The binder covers a broad surface of a UPF0158 family protein from Paenibacillus, spanning several helices, a few strands and the loops between them. It is a 64-residue minibinder with two helices joined by a long loop. All structures and effects on binding here are computed predictions, with no experimental measurements behind them.

Target sequence: MTERQWDELVATPAFRMDEMSYFLNVETGEIAMLPDDDPREEDEELRLEIAEELYGVYYRVPHLDLDERYNQMCQFTLTVPSGKLRTKLERALSAEHKVLRKFKNALAEDKAELERYHAVVEEANRERVRGWLESIGVRAVVVR

Starting binder, the initial lead: QPPTPAQQAIYAFEAFLDELRNQGILPPEDEEDDEDMTDEEYKAGKKLARDLIYAFLKFLKTLP

Here is the predicted structure of the unmutated complex.
Amino acid sequence: MTERQWDELVATPAFRMDEMSYFLNVETGEIAMLPDDDPREEDEELRLEIAEELYGVYYRVPHLDLDERYNQMCQFTLTVPSGKLRTKLERALSAEHKVLRKFKNALAEDKAELERYHAVVEEANRERVRGWLESIGVRAVVVR
Amino acid sequence: QPPTPAQQAIYAFEAFLDELRNQGILPPEDEEDDEDMTDEEYKAGKKLARDLIYAFLKFLKTLP
């Protein structure tokens, strides 16, 4: 896999909220994208190919579920020094509605902590993807 | 490690989607509805988010 393919694979699980499914072609390293609930004519051949080759050439990329996203946000917040930002993040995580939006809006006020959050989440997601690839017997080689 | 060009594009795109959510154009990503939107607005916003993500991921494939 190239570095771009790897970065795409690591980021893809977070884009699931719009009812898309993602499939890794283990022969090419490319990701195929299919909407779950609004089939396009242009995707018909791809849908048939994936259905025929599922668990041989194509593997569905697992989603990063909301519980895991919340856990990542909680763990990050515990590392933020006591102060205004940490209080805002804790309040966002305790909200009844729109938790992710409130968390991201608060974090965006501090560019250094936002960059640190991106790095922490990126590493966690790389480990998660590496474990998944091992579970399906795929050896990932990142081309630099 | 510094972010790669693909990672930078991904973070910028995520920020763009979040701004659309703040403007009420896209629905929240962690809820099945939004009391500030009609069902029609919610469904249209979900479709828009999907179309934007699809187009962005196609753009990512053009990067080296």

What happens with tyrosine in place of Phe13, in the binder's first helix, and threonine in place of Leu60, in its second? Binding is predicted to weaken greatly. The original residues rest against target Phe15 and Glu8, but the mutant cannot be placed reliably, so its contacts are unknown. Both changes add polarity, and either could be responsible.

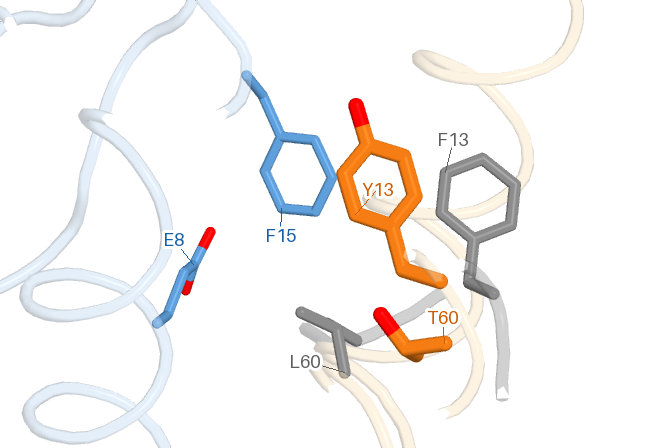
Tyr13 and Thr60 are overlaid on the earlier pose near target Glu8 and Phe15, with old side chains gray, new ones orange and target residues blue. Throughout, dashed lines are the polar contacts of just the one model drawn; the text goes by what most predictions agree on, which may be fewer bonds.

How does the binder fare with glutamate in place of Arg21 and valine in place of Ile53, one in each helix? Predicted binding is about the same. Glu21 removes a positive charge near target Lys104 and pairs with target Arg101, while the smaller Val53 trades target Phe15 and Asp18 for Met17. Neither change is kept.

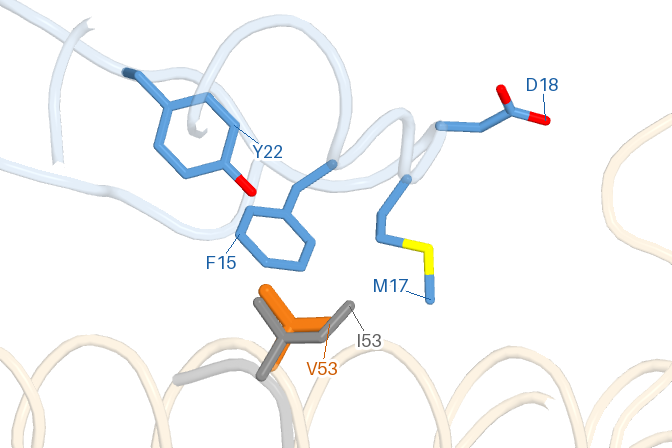
Valine replaces Ile53 near target Phe15, Met17 and Asp18.

What does aspartate in place of Pro28 do in the binder's loop? It is predicted to improve binding. Proline lies against target Lys98; aspartate preserves that contact and adds a salt bridge to target Arg101. A negative charge probably suits this basic patch, and the mutant becomes the current lead.

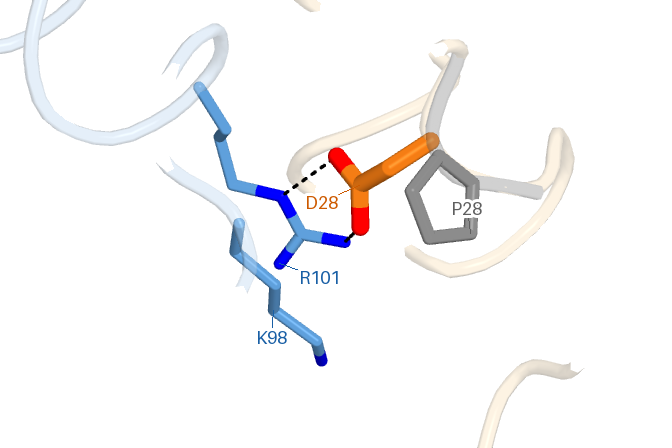
Aspartate replaces Pro28 beside target Lys98 and Arg101.

Further along the loop, what follows from asparagine in place of Glu31? The modelled interaction holds steady. The shorter, neutral side chain still touches target His97 but gives up Lys98, including a hydrogen bond to its backbone. That bond seems dispensable, though the lead retains glutamate.

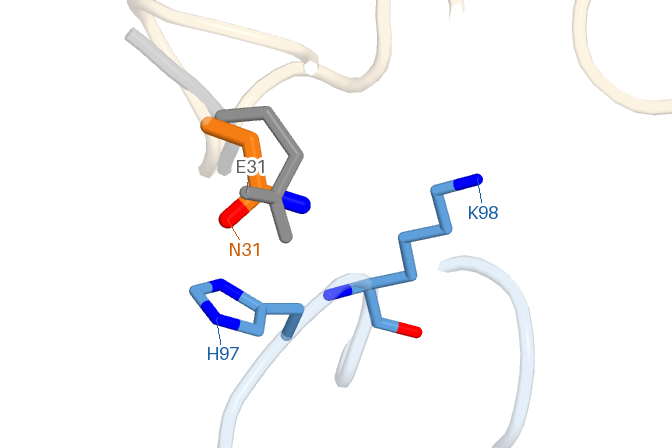
Asparagine replaces Glu31 near target His97 and Lys98.

What about glutamine in place of Tyr11, in the first helix? Binding is predicted to stay level. Both residues lie against target His118, suggesting that this contact needs no aromatic ring. The current lead stands.

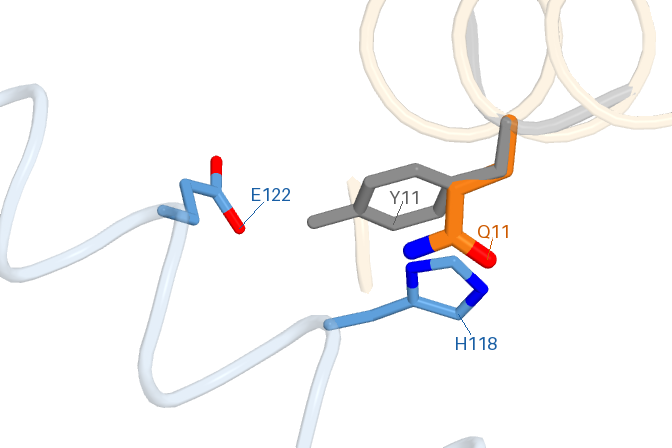
Glutamine replaces Tyr11 near target His118 and Glu122.

Near the end of the second helix, what comes of tryptophan in place of Lys61? Little changes in predicted binding, and lysine stays. Lysine bridges to target Glu8 and Glu30 and hydrogen-bonds to the target's Ile31 backbone, but sits near the positive target Arg4. Tryptophan simply leans on Ile31; that contact and reduced repulsion may offset the lost bonds.

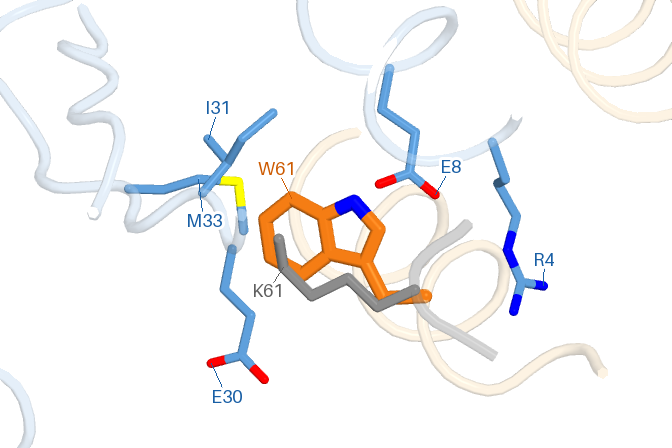
Tryptophan replaces Lys61 among target Arg4, Glu8, Glu30 and Ile31.

How does leucine in place of the loop's Asp36 compare? The modelled interaction is about as strong. A salt bridge to target Lys98 disappears, and leucine finds no lasting partner. Other loop acids nearby may make that bridge redundant. The change is set aside.

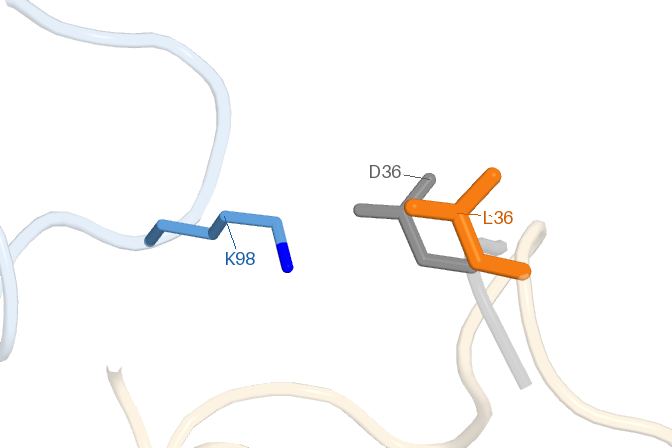
Leucine replaces Asp36 near target Lys98.

What if the first helix carries aspartate in place of Ala6 and glycine in place of Arg21? Predicted binding hardly moves, so the lead stands. Alanine only grazes target Arg4 and Asp7; aspartate pairs with the former but brings like charge near the latter. Gly21 keeps the backbone hydrogen bond to target Arg101, which needs no side chain.

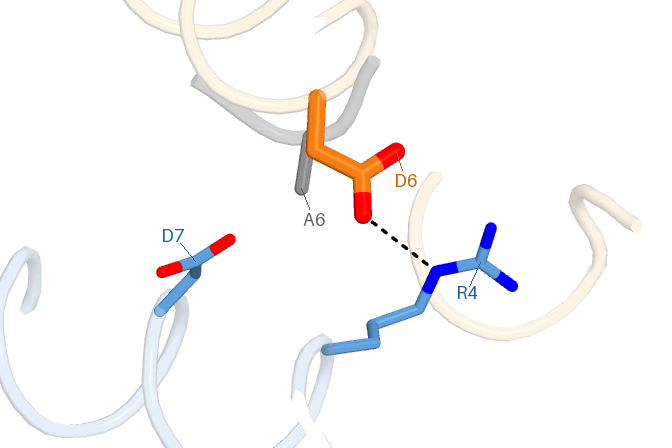
Aspartate replaces Ala6 beside target Arg4 and Asp7.

What results from glycine in place of Glu14, in the first helix, with tryptophan in place of the loop's Asp30? The pair is predicted to impair binding and is dropped. Gly14 loses target Phe15. Trp30 touches target Leu66 and Arg69 but forfeits aspartate's hydrogen bonds to the backbone of target Val99 and Leu100. Those lost bonds, or glycine's tendency to loosen helices, could explain the result.

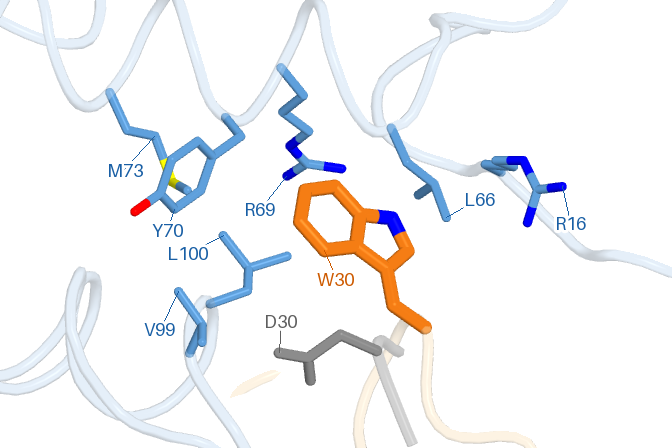
Tryptophan replaces Asp30 near target Leu66, Arg69, Val99 and Leu100.

In the second helix, what is the effect of tyrosine in place of Asp51 and isoleucine in place of Leu57? Binding is predicted to be similar, and neither is adopted. Position 51 has no persistent contact before or after. Ile57 retains target Tyr22 and Met33 but loses Phe15, which binder Phe56 now touches, perhaps compensating.

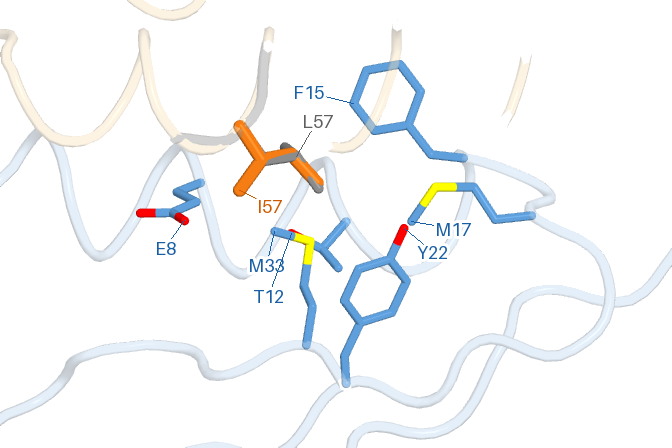
Isoleucine replaces Leu57 near target Phe15, Tyr22 and Met33.

What happens with glutamine in place of Glu31 and histidine in place of the terminal Pro64? The modelled interaction is essentially unaltered, as is the lead. Gln31 lets go of target His97 and Lys98, and His64 loses proline's faint contact with target Arg4. Again, binder Glu31 appears to contribute little.

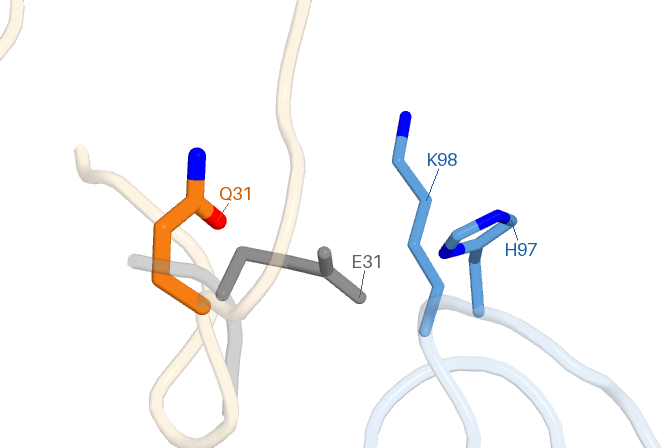
Glutamine replaces Glu31 near target His97 and Lys98.

What does asparagine in place of Asp18 bring to the binder's first helix? The modelled interaction gets stronger, making this mutant the current lead. Asparagine surrenders a salt bridge to target Lys104 but still rests against it and hydrogen-bonds to target Asn105. Binder Asn22 also gains a hydrogen bond to target Arg101. These bonds may be worth more than the charge pair.

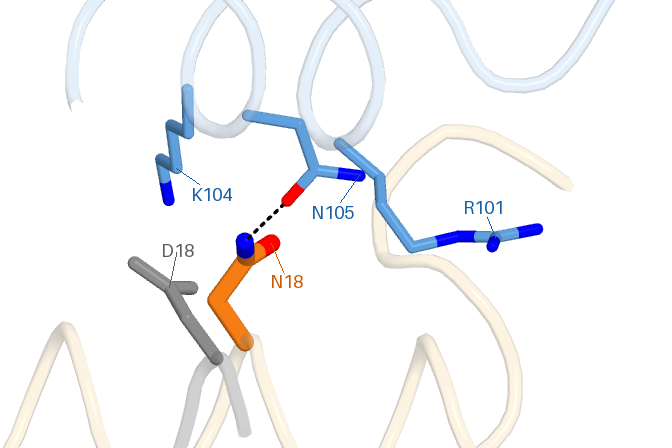
Asparagine replaces binder Asp18 beside target Arg101, Lys104 and Asn105.

How does methionine in place of Leu57 fare in the second helix? It leaves predicted binding about level. The flexible chain keeps leucine's contacts with target Phe15, Tyr22 and Met33 and also reaches target Glu8. Either hydrophobic residue seems to suit this patch, and leucine stays.

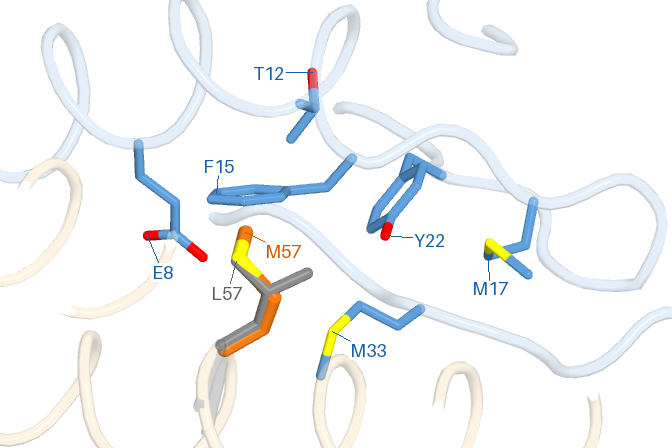
Methionine replaces Leu57 among target Glu8, Phe15, Tyr22 and Met33.

And arginine in place of Asp51, in the same helix? No clear shift in binding is predicted. In the current lead, aspartate pairs with target Arg40; arginine makes no stable contact, and binder Arg50 loses its bridge to target Asp38. These pairs apparently matter little, and the lead stands.

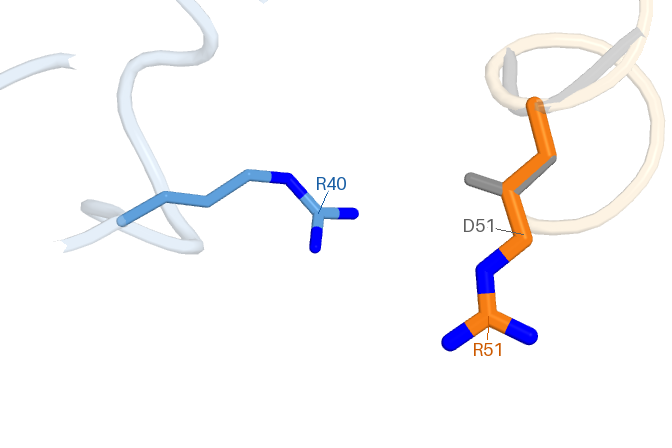
Arginine replaces Asp51 near target Arg40.

What comes of prolines in place of the loop's Asp33 and Glu35? Together they are predicted to strengthen binding, and both enter the current lead. Neither acid has a lasting target contact, nor does Pro33, while binder Pro35 just brushes target His97 and Lys98. Contacts therefore explain little. The prolines may stiffen the loop or ease its crowding of negative charge.

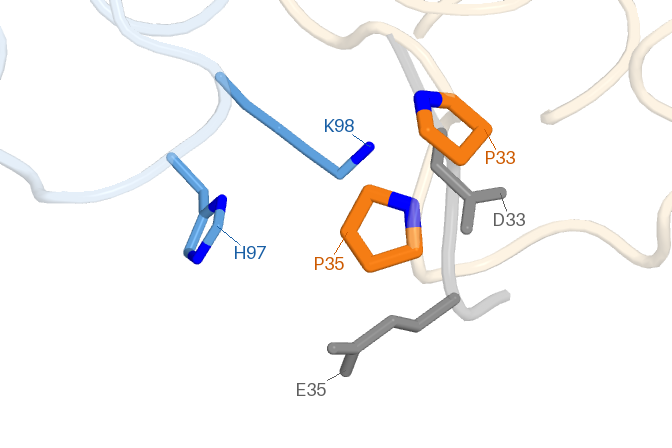
Prolines replace binder Asp33 and Glu35, shown with target His97 and Lys98.

Earlier in the loop, what does leucine in place of Glu29 do? The modelled interaction gets much weaker, and glutamate stays. Leucine preserves contact with target Leu100 but cannot form glutamate's salt bridges to target Arg69 and Lys104. Binder Asp28 also loses a bridge to target Lys98. The charge at position 29 probably anchors the loop.

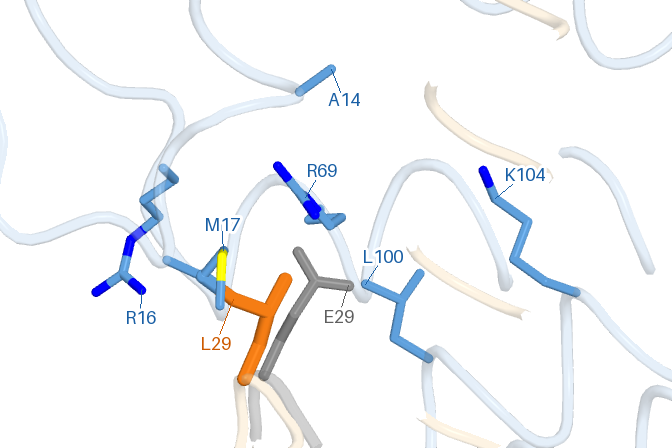
Leucine replaces Glu29 among target Arg69, Leu100 and Lys104.

What if the second helix has leucine in place of Ala49 and methionine in place of Leu57? Predicted binding is comparable, so neither is kept. Leu49 settles against target Met17, which alanine scarcely reaches. Met57 now touches target Glu8 instead of Phe15, Tyr22 and Met33, so gains and losses may cancel.

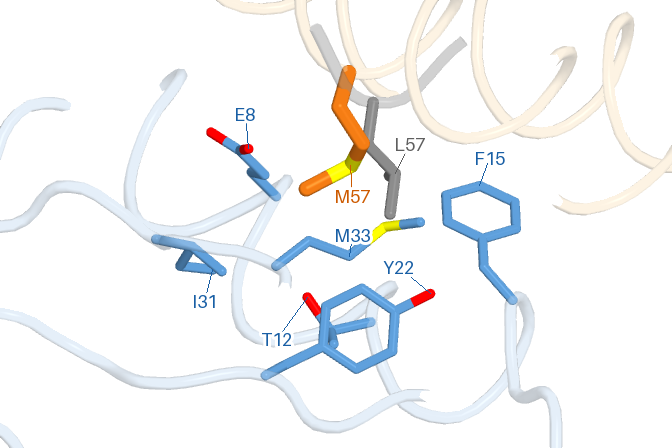
Methionine replaces Leu57 near target Glu8, Phe15, Tyr22 and Met33.

In the first helix, what follows from aspartate in place of Glu14? Binding is predicted to remain much the same. The shorter acid exchanges contact with target Phe15 for a salt bridge to target Lys104, apparently an even trade. The current lead keeps glutamate.

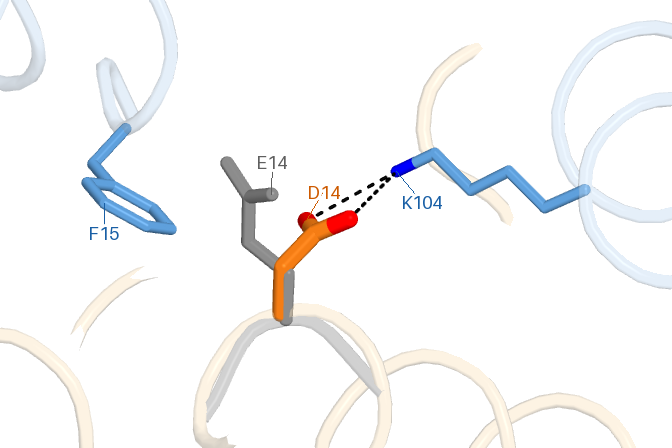
Aspartate replaces Glu14 near target Phe15 and Lys104.

How does the second helix do with arginine in place of Tyr42 and leucine in place of Ala49? This mutant is predicted to weaken binding and is discarded. Position 42 has no regular target contact either way, and Leu49 again meets target Met17. In the loop, binder Asp30 loses contacts with target Leu66 and Leu100. Leu49 was tolerated alongside Met57, so an indirect effect of Arg42 is plausible but unproven.

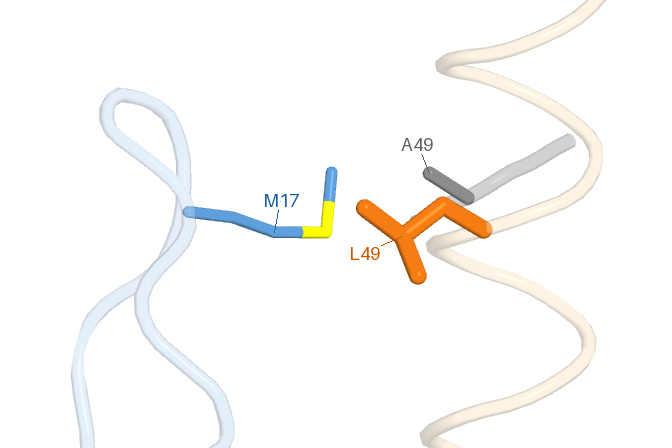
Leucine replaces Ala49 beside target Met17.

The best design carries Asn18, Asp28, Pro33 and Pro35, and is predicted to bind far more strongly than the starting binder.

Final sequence: QPPTPAQQAIYAFEAFLNELRNQGILPDEDEEPDPDMTDEEYKAGKKLARDLIYAFLKFLKTLP

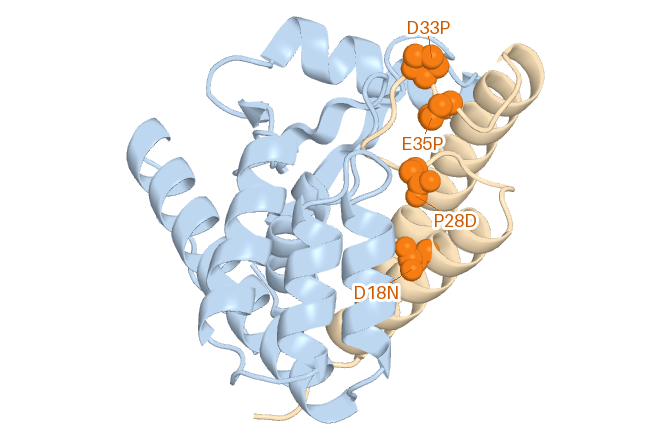
The final complex shows the target in pale blue, the binder in pale orange and the changed side chains as orange spheres.

For this target, the predictions favor an acidic binder loop against its basic patch: above all glutamate at 29, for target Arg69 and Lys104, and aspartate at 28, for target Lys98 and Arg101. Aspartate at 30 probably helps through the target's Val99 and Leu100 backbone. They also favor prolines at binder positions 33 and 35 together, and neutral asparagine at 18, facing target Asn105.

Hydrophobic residues at binder positions 13, 53 and 57 cover the patch formed by target Phe15, Met17, Tyr22 and Met33, with some latitude in shape at 53 and 57. Binder positions 11, 21, 31, 36, 51 and 61 tolerate the changes tried. The predictions argue most clearly against replacing the acid at 29 with leucine, and also against three pairs: Tyr13 with Thr60, Gly14 with Trp30, and Arg42 with Leu49.